# Mutating a minibinder against a DsrE family peroxiredoxin

A tyrosine projects from a helix in the middle of the binding site on the target, a DsrE family peroxiredoxin from the TACK group. A 70-residue minibinder lays its own helix against this surface and pairs its first strand with the target's last. All structures and outcomes here are computational predictions, with no assay behind them.

Target sequence: MADKIAFLATMPPADTPRISTMLGYALAALSMGFDVLIFWTLDGAHVVKKKVFEKLDKEIQSRFKQIMEMGGKMWLCSSAAATFNIKEDEVVEGVKIMGIASFYEYAADSKITLSW

Starting binder: DDDYDVYFVLNDKGKGERRYFIAIYDKDKKSVSIVDEDGNVFLERSYKNEDGLEDALIKLFIDFLKKVFS

A model of the two together, with the target as the first chain:
Amino acid sequence: MADKIAFLATMPPADTPRISTMLGYALAALSMGFDVLIFWTLDGAHVVKKKVFEKLDKEIQSRFKQIMEMGGKMWLCSSAAATFNIKEDEVVEGVKIMGIASFYEYAADSKITLSW
Amino acid sequence: DDDYDVYFVLNDKGKGERRYFIAIYDKDKKSVSIVDEDGNVFLERSYKNEDGLEDALIKLFIDFLKKVFS
């Protein structure tokens, strides 16, 4: 049973250094054998829209894909999706729409929670 | 101008306590640090220039994970 690390991702798409670093943290954690969840909420919800994501730096796209390939979870906050009218078919493949209560359950069982 | 303030909550269920840390960087000293809730430097790394900043931040996090889970 692997220890869990939860990430709260709130930065907008334009903050590429912060996004890149957070994804680097997540990859490092996965490589060390941790379970990882990234919860995209507030302005971070825009990062996981297909049309926005495809315009991000290729390294960011690559890290994002690699995290999921290694078993990392990517969740889009349902409240943020509703607020910004983000439909499920507009979201990056593999990203699940989940409520903040689900994030709290994961984070409560996590060894580390990071807020970005 | 510090865009890398990242807040850590460490949930040590074995001790029944939570510990709080913040990751920051100092442009003048070219250092990245993880600081505990008392203001003490818990871990620190230097970097040469802005091109090395991200690598230093990621390596510092790896140092943190090793130290906390050792």

Every mutation is in the binder. Each variant is compared with the parent sequence, the best design so far, and its mutations are dropped unless stated otherwise.

## Asn11Asp, Glu54Lys and Phe69Leu

Asn11 pairs with the backbone of target Lys111. Glu54 contacts target Ser20 and Thr21 and forms a salt bridge with Arg63, while Phe69 rests on target Asp3, Phe34, Lys111 and Ile112. The variant's affinity is estimated to be far lower than the parent's. No reliable complex emerges. Lysine facing target Arg63 could turn attraction into repulsion, although its effect is not isolated.

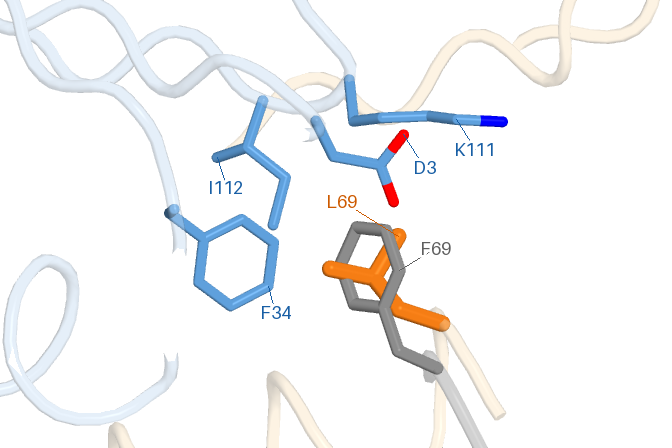
Phe69Leu beside target Asp3, Phe34, Lys111 and Ile112, with the old side chain gray, the new one orange and target residues blue. Throughout, dashed lines are the polar contacts of just the one model drawn; the discussion ignores those that don't recur across predictions.

## Asn11His, Leu65Met and Phe69Leu

Alongside Asn11 and Phe69, this variant changes Leu65, which sits against target Ile5, Ala29, Met32 and Phe34. The combination is predicted to hurt binding. His11 keeps the backbone pairing, but Met65 trades target Ile5 for Ala28, and Leu69 no longer reaches target Asp3. The helix end probably fills its hydrophobic patch less well.

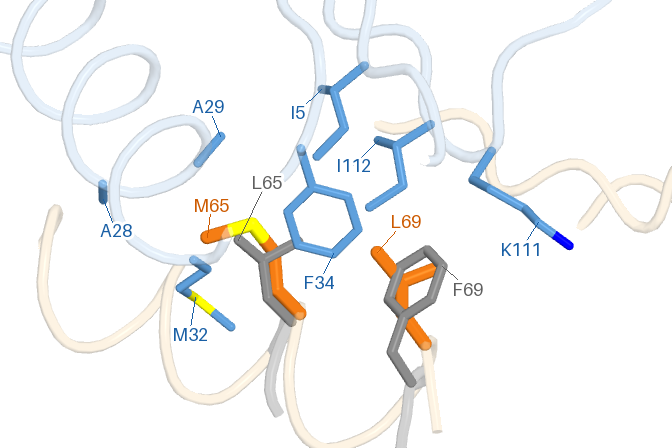
Leu65Met and Phe69Leu near target Ile5, Ala28, Met32, Phe34 and Ile112.

## Ile58Val, Phe61Ile and Ile62Arg

In the binder helix, Ile58 touches target Gly24 and Tyr25, Phe61 touches Tyr25 and Leu114, and Ile62 touches Ala28. With these mutations, the modelled binder appears to bind much less tightly. Its placement is uncertain. Shrinking two hydrophobic residues and charging a third plausibly spoils the fit to this nonpolar surface.

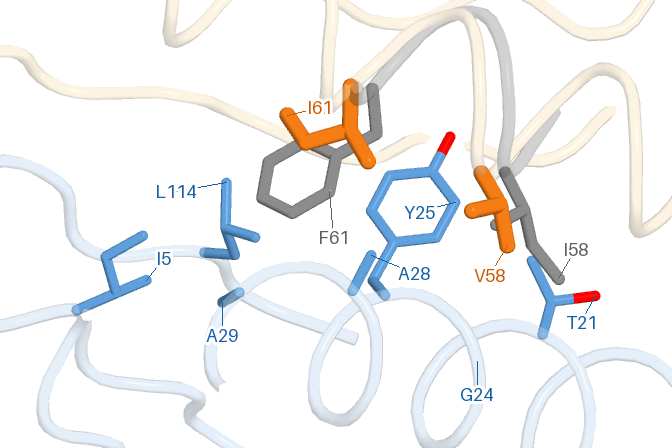
Ile58Val and Phe61Ile near target Gly24, Tyr25 and Leu114.

## Asp3Glu, Asp5Leu and Lys13Glu

Binder Asp3 and Asp5 hydrogen-bond through their backbones to target Arg18, and Lys13 forms a salt bridge with target Asp109. These mutations yield a binder predicted to be tighter, and it becomes the parent sequence.

Leu5 keeps the backbone bond and adds packing against target Thr21 and Trp116. Glu3 makes no persistent contact, and Glu13 loses the salt bridge. The gain most plausibly comes from leucine covering surface that suits a charged aspartate poorly, though all three changed together.

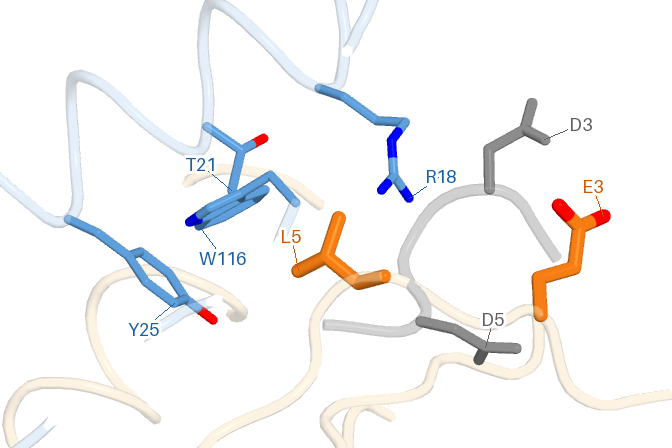
Asp5Leu and Asp3Glu near target Arg18, Thr21 and Trp116.

## Glu13Gly, Ile58Phe and Leu65Trp

Glu13 grazes target Ala108, Ile58 lies over target Gly24 and Tyr25, and Leu65 occupies the patch around target Ala29. Carrying these mutations, the binder is greatly impaired in predicted binding. No dependable arrangement is found, perhaps because the aromatic rings are too bulky to fit between the helices.

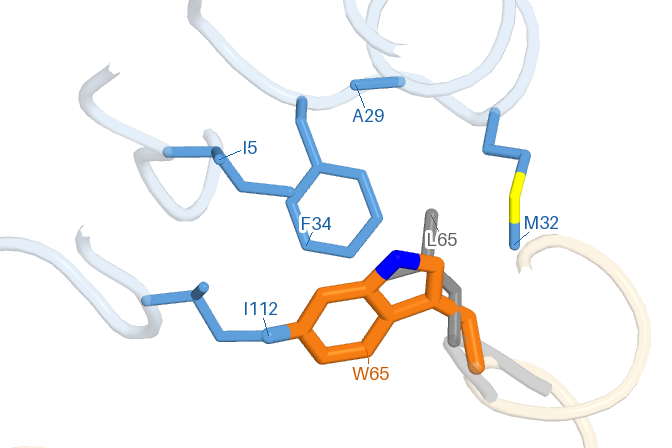
Leu65Trp against target Ile5, Ala29, Met32 and Phe34.

## Val9Thr and Leu10Phe

Val9 pairs with the backbone of target Thr113, and Leu10 leans on target Ile112. With both mutations in place, the binder is expected to bind better, and it becomes the parent sequence.

Both contacts persist, and binder Phe8 now also reaches target Ile112. Threonine retains the branched shape that favors a strand, while phenylalanine may enlarge the hydrophobic cluster around that isoleucine. Their contributions cannot be separated.

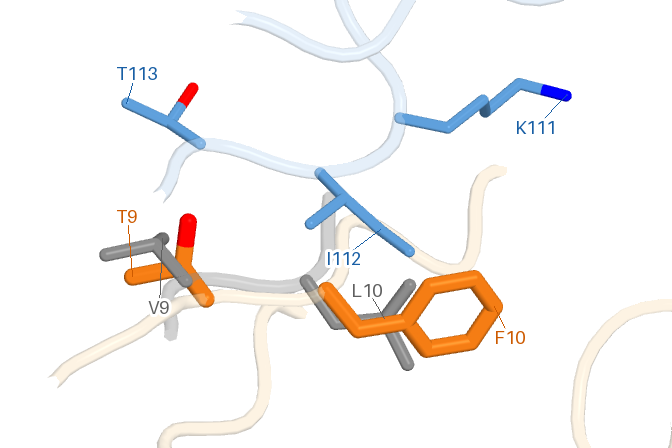
Val9Thr and Leu10Phe beside target Lys111, Ile112 and Thr113.

## Tyr7Glu and Lys15Arg

Tyr7 pairs with the backbone of target Ser115, while loop residue Lys15 has no lasting target contact. The variant's affinity is estimated to be close to the parent's. Glu7 keeps the pairing and Arg15 stays out of the interface, suggesting that position 7 contributes mainly its backbone.

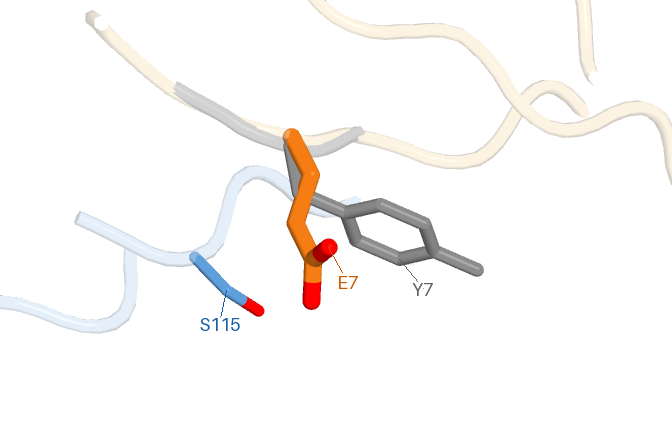
Tyr7Glu beside target Ser115.

## Tyr4Leu, Phe8Ile and Asp26Ser

Tyr4 brushes target Arg18 and Ser115, Phe8 contacts target Ile112 and Leu114, and Asp26 makes no regular contact. Predicted binding is essentially unchanged. Ile8 loses target Ile112 but holds Leu114, and binder Val6 gains contact with target Ser115. A smaller, strand-favoring hydrophobic residue seems adequate at position 8.

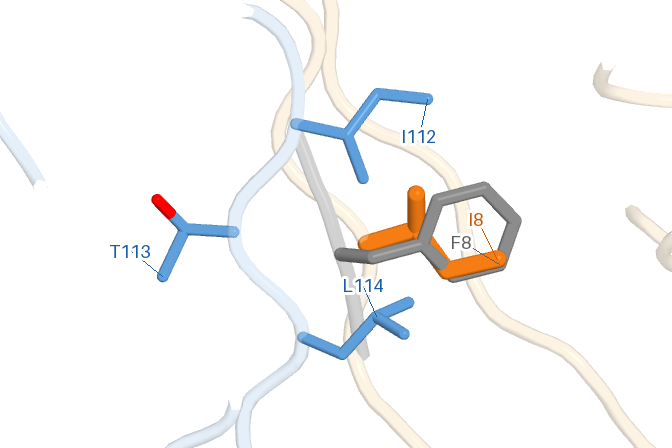
Phe8Ile beside target Ile112, Thr113 and Leu114.

## Phe10Glu and Phe61Tyr

Phe10 covers target Ile112, and Phe61 lies against target Tyr25 and Leu114. With these mutations, the binder appears in the prediction to bind far less tightly. It has no well-defined position. Each mutation puts a polar group into a hydrophobic contact, so either could be responsible.

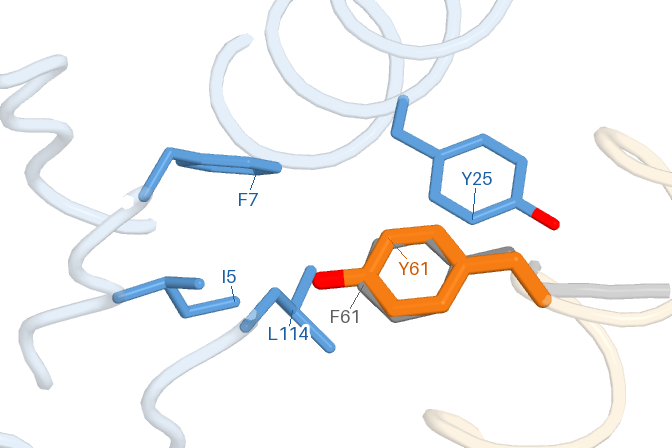
Phe61Tyr among target Ile5, Phe7, Tyr25 and Leu114.

## Asn11Lys and Asn49Ser

Asn11 pairs with target Lys111 and, in this parent, also bonds to the backbone of target Ser110. Asn49 lies in a loop without steady target contact. The mutations yield a binder predicted to be equivalent to the parent. Lys11 keeps the pairing and bonds to the backbone of target Ala108 instead, apparently an even exchange.

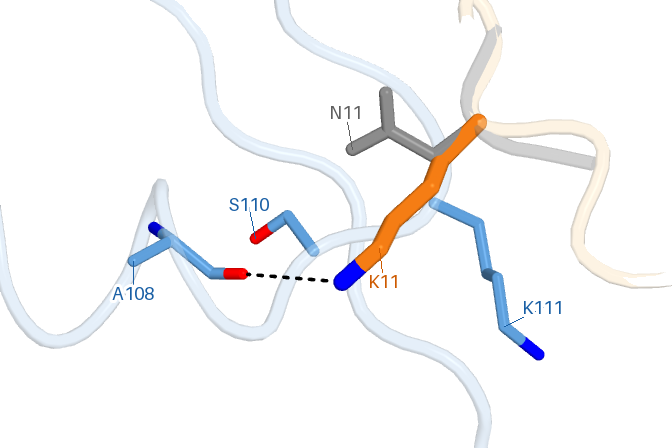
Asn11Lys near target Ala108, Ser110 and Lys111.

## Tyr7Glu and Asn11Lys

Tyr7 and Asn11 pair with target Ser115 and Lys111, respectively. Carrying both mutations, the binder is about unchanged in computed binding. Both pairings survive, while Lys11 bonds to neither Ser110 nor Ala108 of the target. That extra hydrogen bond therefore seems dispensable.

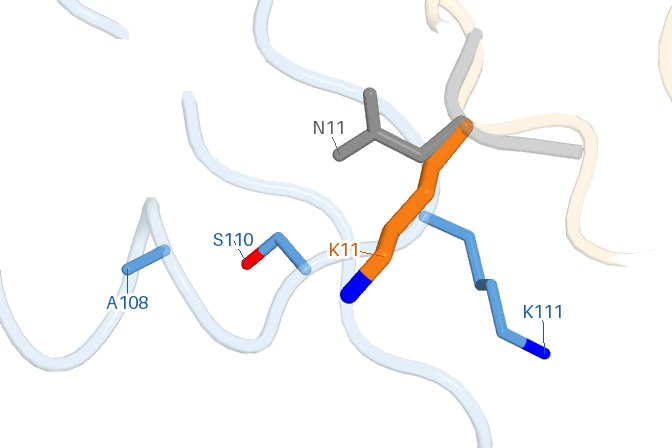
Asn11Lys beside target Ala108, Ser110 and Lys111.

## Ala23Pro and Phe61Tyr

Ala23, in the binder's second strand, only grazes target Tyr25, which Phe61 contacts along with Leu114. With these mutations in place, the binder is expected to bind much worse. The complex is not reliably modelled. Phe61Tyr again accompanies a large loss, hinting at a poorly accommodated hydroxyl, but proline could independently disrupt the binder's sheet.

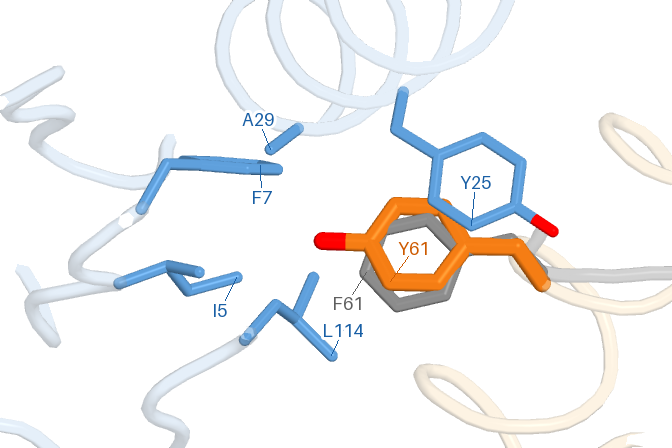
Phe61Tyr surrounded by target Ile5, Phe7, Tyr25, Ala29 and Leu114.

## Thr9Ala, Glu13Met and Ile62Thr

Thr9 pairs with target Thr113. In this parent, Glu13 rests on target Lys111, and Ile62 on target Ala28 and Met32. The variant's affinity is estimated to be far below the parent's.

Ala9 and Met13 retain their contacts, but Thr62 loses target Ala28. Binder Leu5 leaves target Thr21, and binder Phe8 shifts from target Ile112 toward Tyr25. Alanine's weaker strand preference and threonine's polarity may both contribute, though these modest shifts do not fully explain so large a loss.

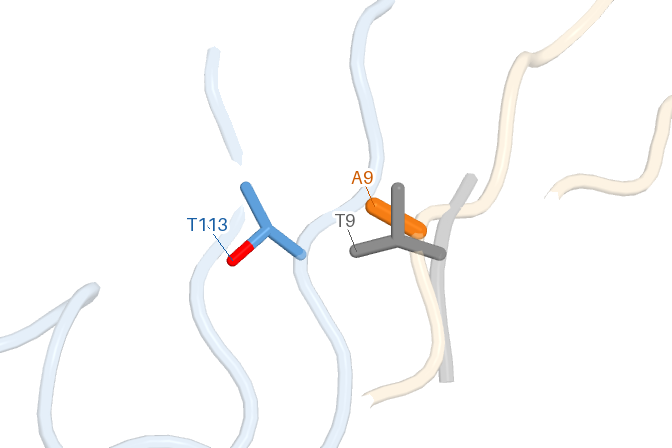
Thr9Ala beside target Thr113.

## Ile58Val, Leu65Ala and Lys66Glu

Ile58 contacts target Gly24 and Tyr25, Leu65 fills the patch by target Ala29 and Phe34, and Lys66 skims target Met32. The combination is predicted to hurt binding severely. No convincing complex forms in the model. Alanine probably leaves a cavity where leucine sat, though the other mutations may add to the loss.

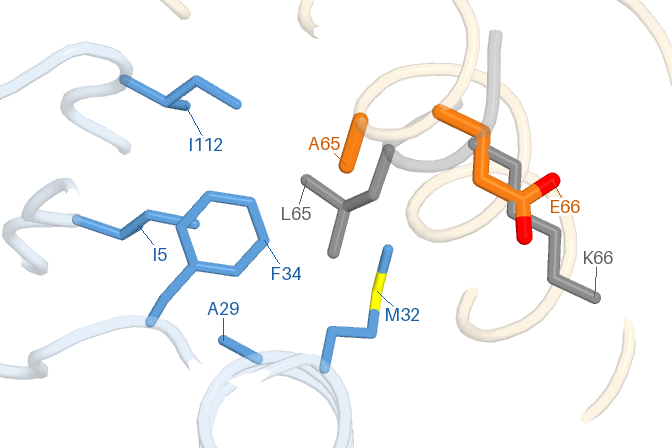
Leu65Ala and Lys66Glu near target Ile5, Ala29, Met32 and Phe34.

## Val6Pro, Asn11Lys and Glu13Asp

Val6 lies against target Leu114 and Trp116, while Asn11 and Glu13 both touch target Lys111. With these mutations, the modelled binder appears to bind much less tightly.

Pro6 keeps valine's contacts and Asp13 gains a salt bridge with target Lys111, but binder Leu5 loses its hold on target Arg18, Thr21 and Trp116. Since Asn11Lys is tolerated in other variants, the likeliest cause is proline distorting the strand and displacing its neighbor.

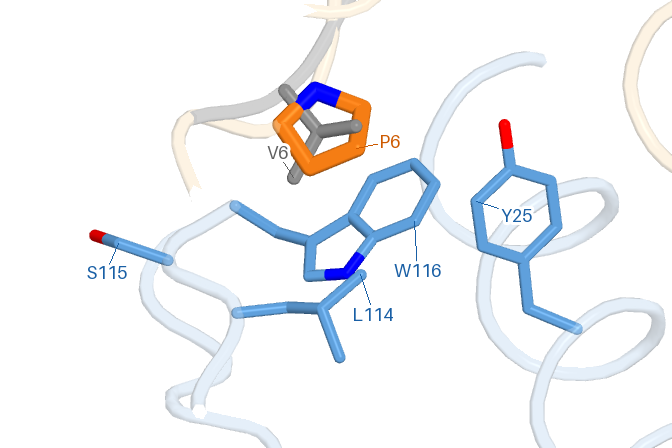
Val6Pro near target Tyr25, Leu114, Ser115 and Trp116.

## Leu5Met, Tyr7Leu and Glu54Asp

Leu5 contacts target Arg18, Thr21 and Trp116, Tyr7 pairs with target Ser115, and Glu54 engages target Ser20, Thr21 and Arg63. These mutations yield a binder predicted to be much looser.

Leu7 stays paired, but Met5 retains only the backbone bond to target Arg18. The shorter Asp54 keeps the salt bridge, yet switches its hydrogen bond from target Ser20 to Thr21 and lies near the like-charged target Glu59. Lost packing and charge repulsion are both plausible causes.

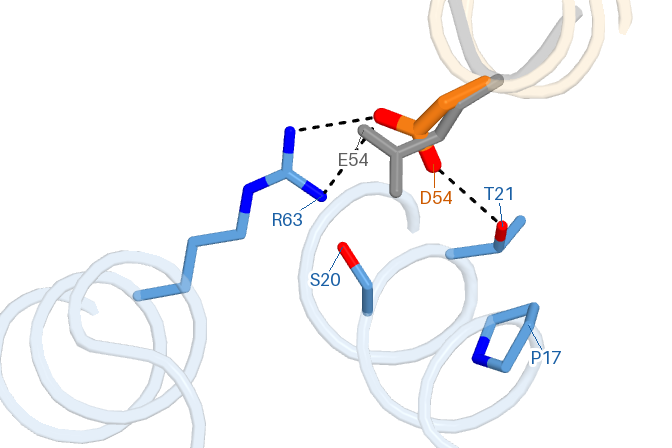
Glu54Asp near target Ser20, Thr21 and Arg63.

## Asn11Tyr and Leu65Tyr

Asn11 bonds to target Ser110 and Lys111, and Leu65 nestles among target Ile5, Ala29, Met32 and Phe34. Carrying both tyrosines, the binder is strongly impaired in predicted binding. Its docking is uncertain. Position 11 accepts lysine, so suspicion falls mainly on a large, polar-tipped ring crowding the patch at position 65.

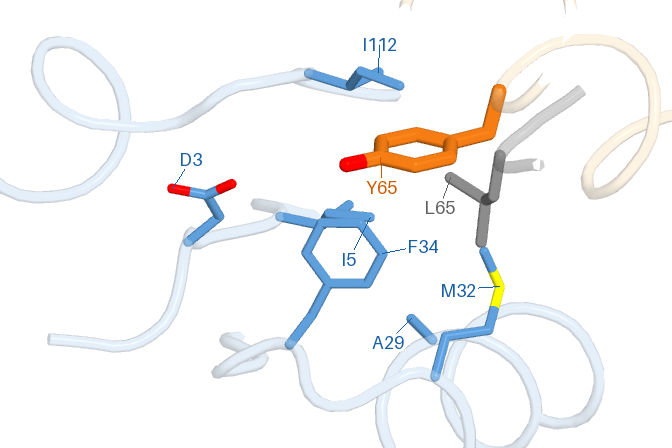
Leu65Tyr against target Ile5, Ala29, Met32 and Phe34.

## Leu57Ile and Ile62Tyr

Leu57 rests on target Thr21 and hydrogen-bonds through its backbone to target Tyr25. Ile62 covers target Ala28 and Met32. With these mutations in place, the binder is expected to bind far worse. No trustworthy structure shows why, but branching close to the backbone at 57 or extra bulk at 62 could unsettle the helix contact.

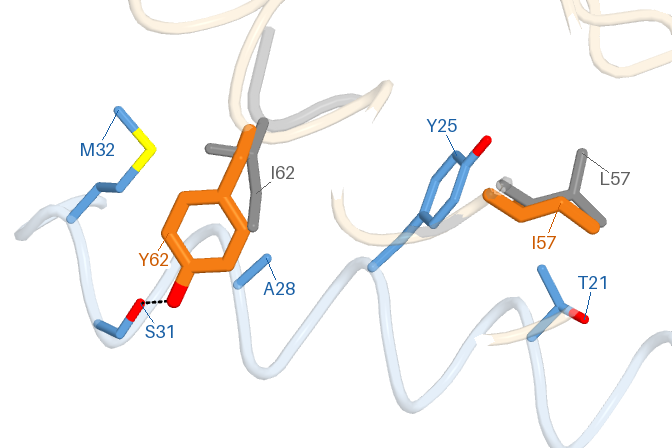
Ile62Tyr and Leu57Ile near target Thr21, Tyr25, Ala28 and Met32.

## Tyr7Thr, Glu54Ser and Ile58Val

Tyr7 pairs with target Ser115, Glu54 reaches target Ser20, Thr21 and Arg63, and Ile58 lies on target Gly24 and Tyr25. The variant's affinity is estimated to be much lower than the parent's.

Thr7 and Val58 keep their contacts, whereas Ser54 only hydrogen-bonds to target Thr21. Binder Leu5 also loses that threonine. The missing salt bridge and Ser20 contact are a likely cost, although Ile58Val also appears only in variants with large losses.

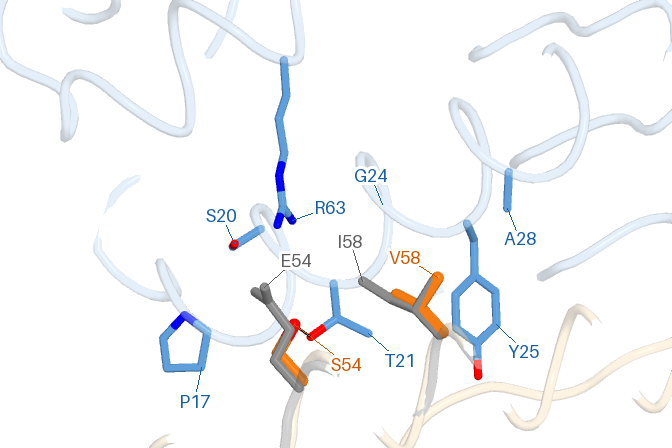
Ile58Val and Glu54Ser near target Ser20, Thr21, Gly24, Tyr25 and Arg63.

## The resulting design

The best design carries Asp3Glu, Asp5Leu, Val9Thr, Leu10Phe and Lys13Glu. It is predicted to bind far better than the starting binder, with a confidently modelled interface.

Final binder: DDEYLVYFTFNDEGKGERRYFIAIYDKDKKSVSIVDEDGNVFLERSYKNEDGLEDALIKLFIDFLKKVFS

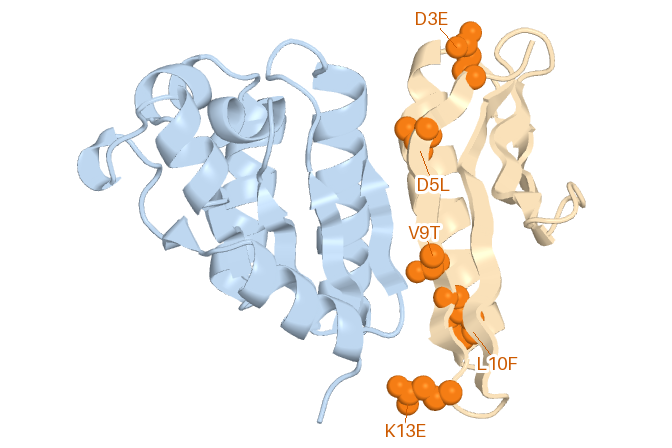
The whole final complex, with the target pale blue, the binder pale orange and side chains that differ from the start as orange spheres.

## What this target wants from a binder

The predictions favor a regular binder strand whose positions 7, 9 and 11 pair with the backbones of target Ser115, Thr113 and Lys111. Side chains can vary at 7 (tyrosine or glutamate) and 11 (asparagine or lysine), while a branched residue seems to suit 9. Hydrophobic residues appear to secure the strand: leucine at 5 against target Thr21 and Trp116, valine at 6 and phenylalanine or isoleucine at 8 against Leu114, and phenylalanine at 10 against Ile112.

On the binder helix, the predictions favor glutamate at 54, long enough to reach both Ser20 and Arg63 of the target. They also favor keeping Leu57, Ile58, Phe61, Ile62, Leu65 and Phe69, a closely fitted hydrophobic face running from target Thr21 past Tyr25 to Phe34. Every variant that alters this face or Glu54 has lower predicted affinity, though always with several mutations at once.

On that evidence, the changes to avoid are proline in the strands, polar groups in the hydrophobic contacts, much larger or smaller side chains at 58, 62 and 65, and a shorter or positively charged residue at 54.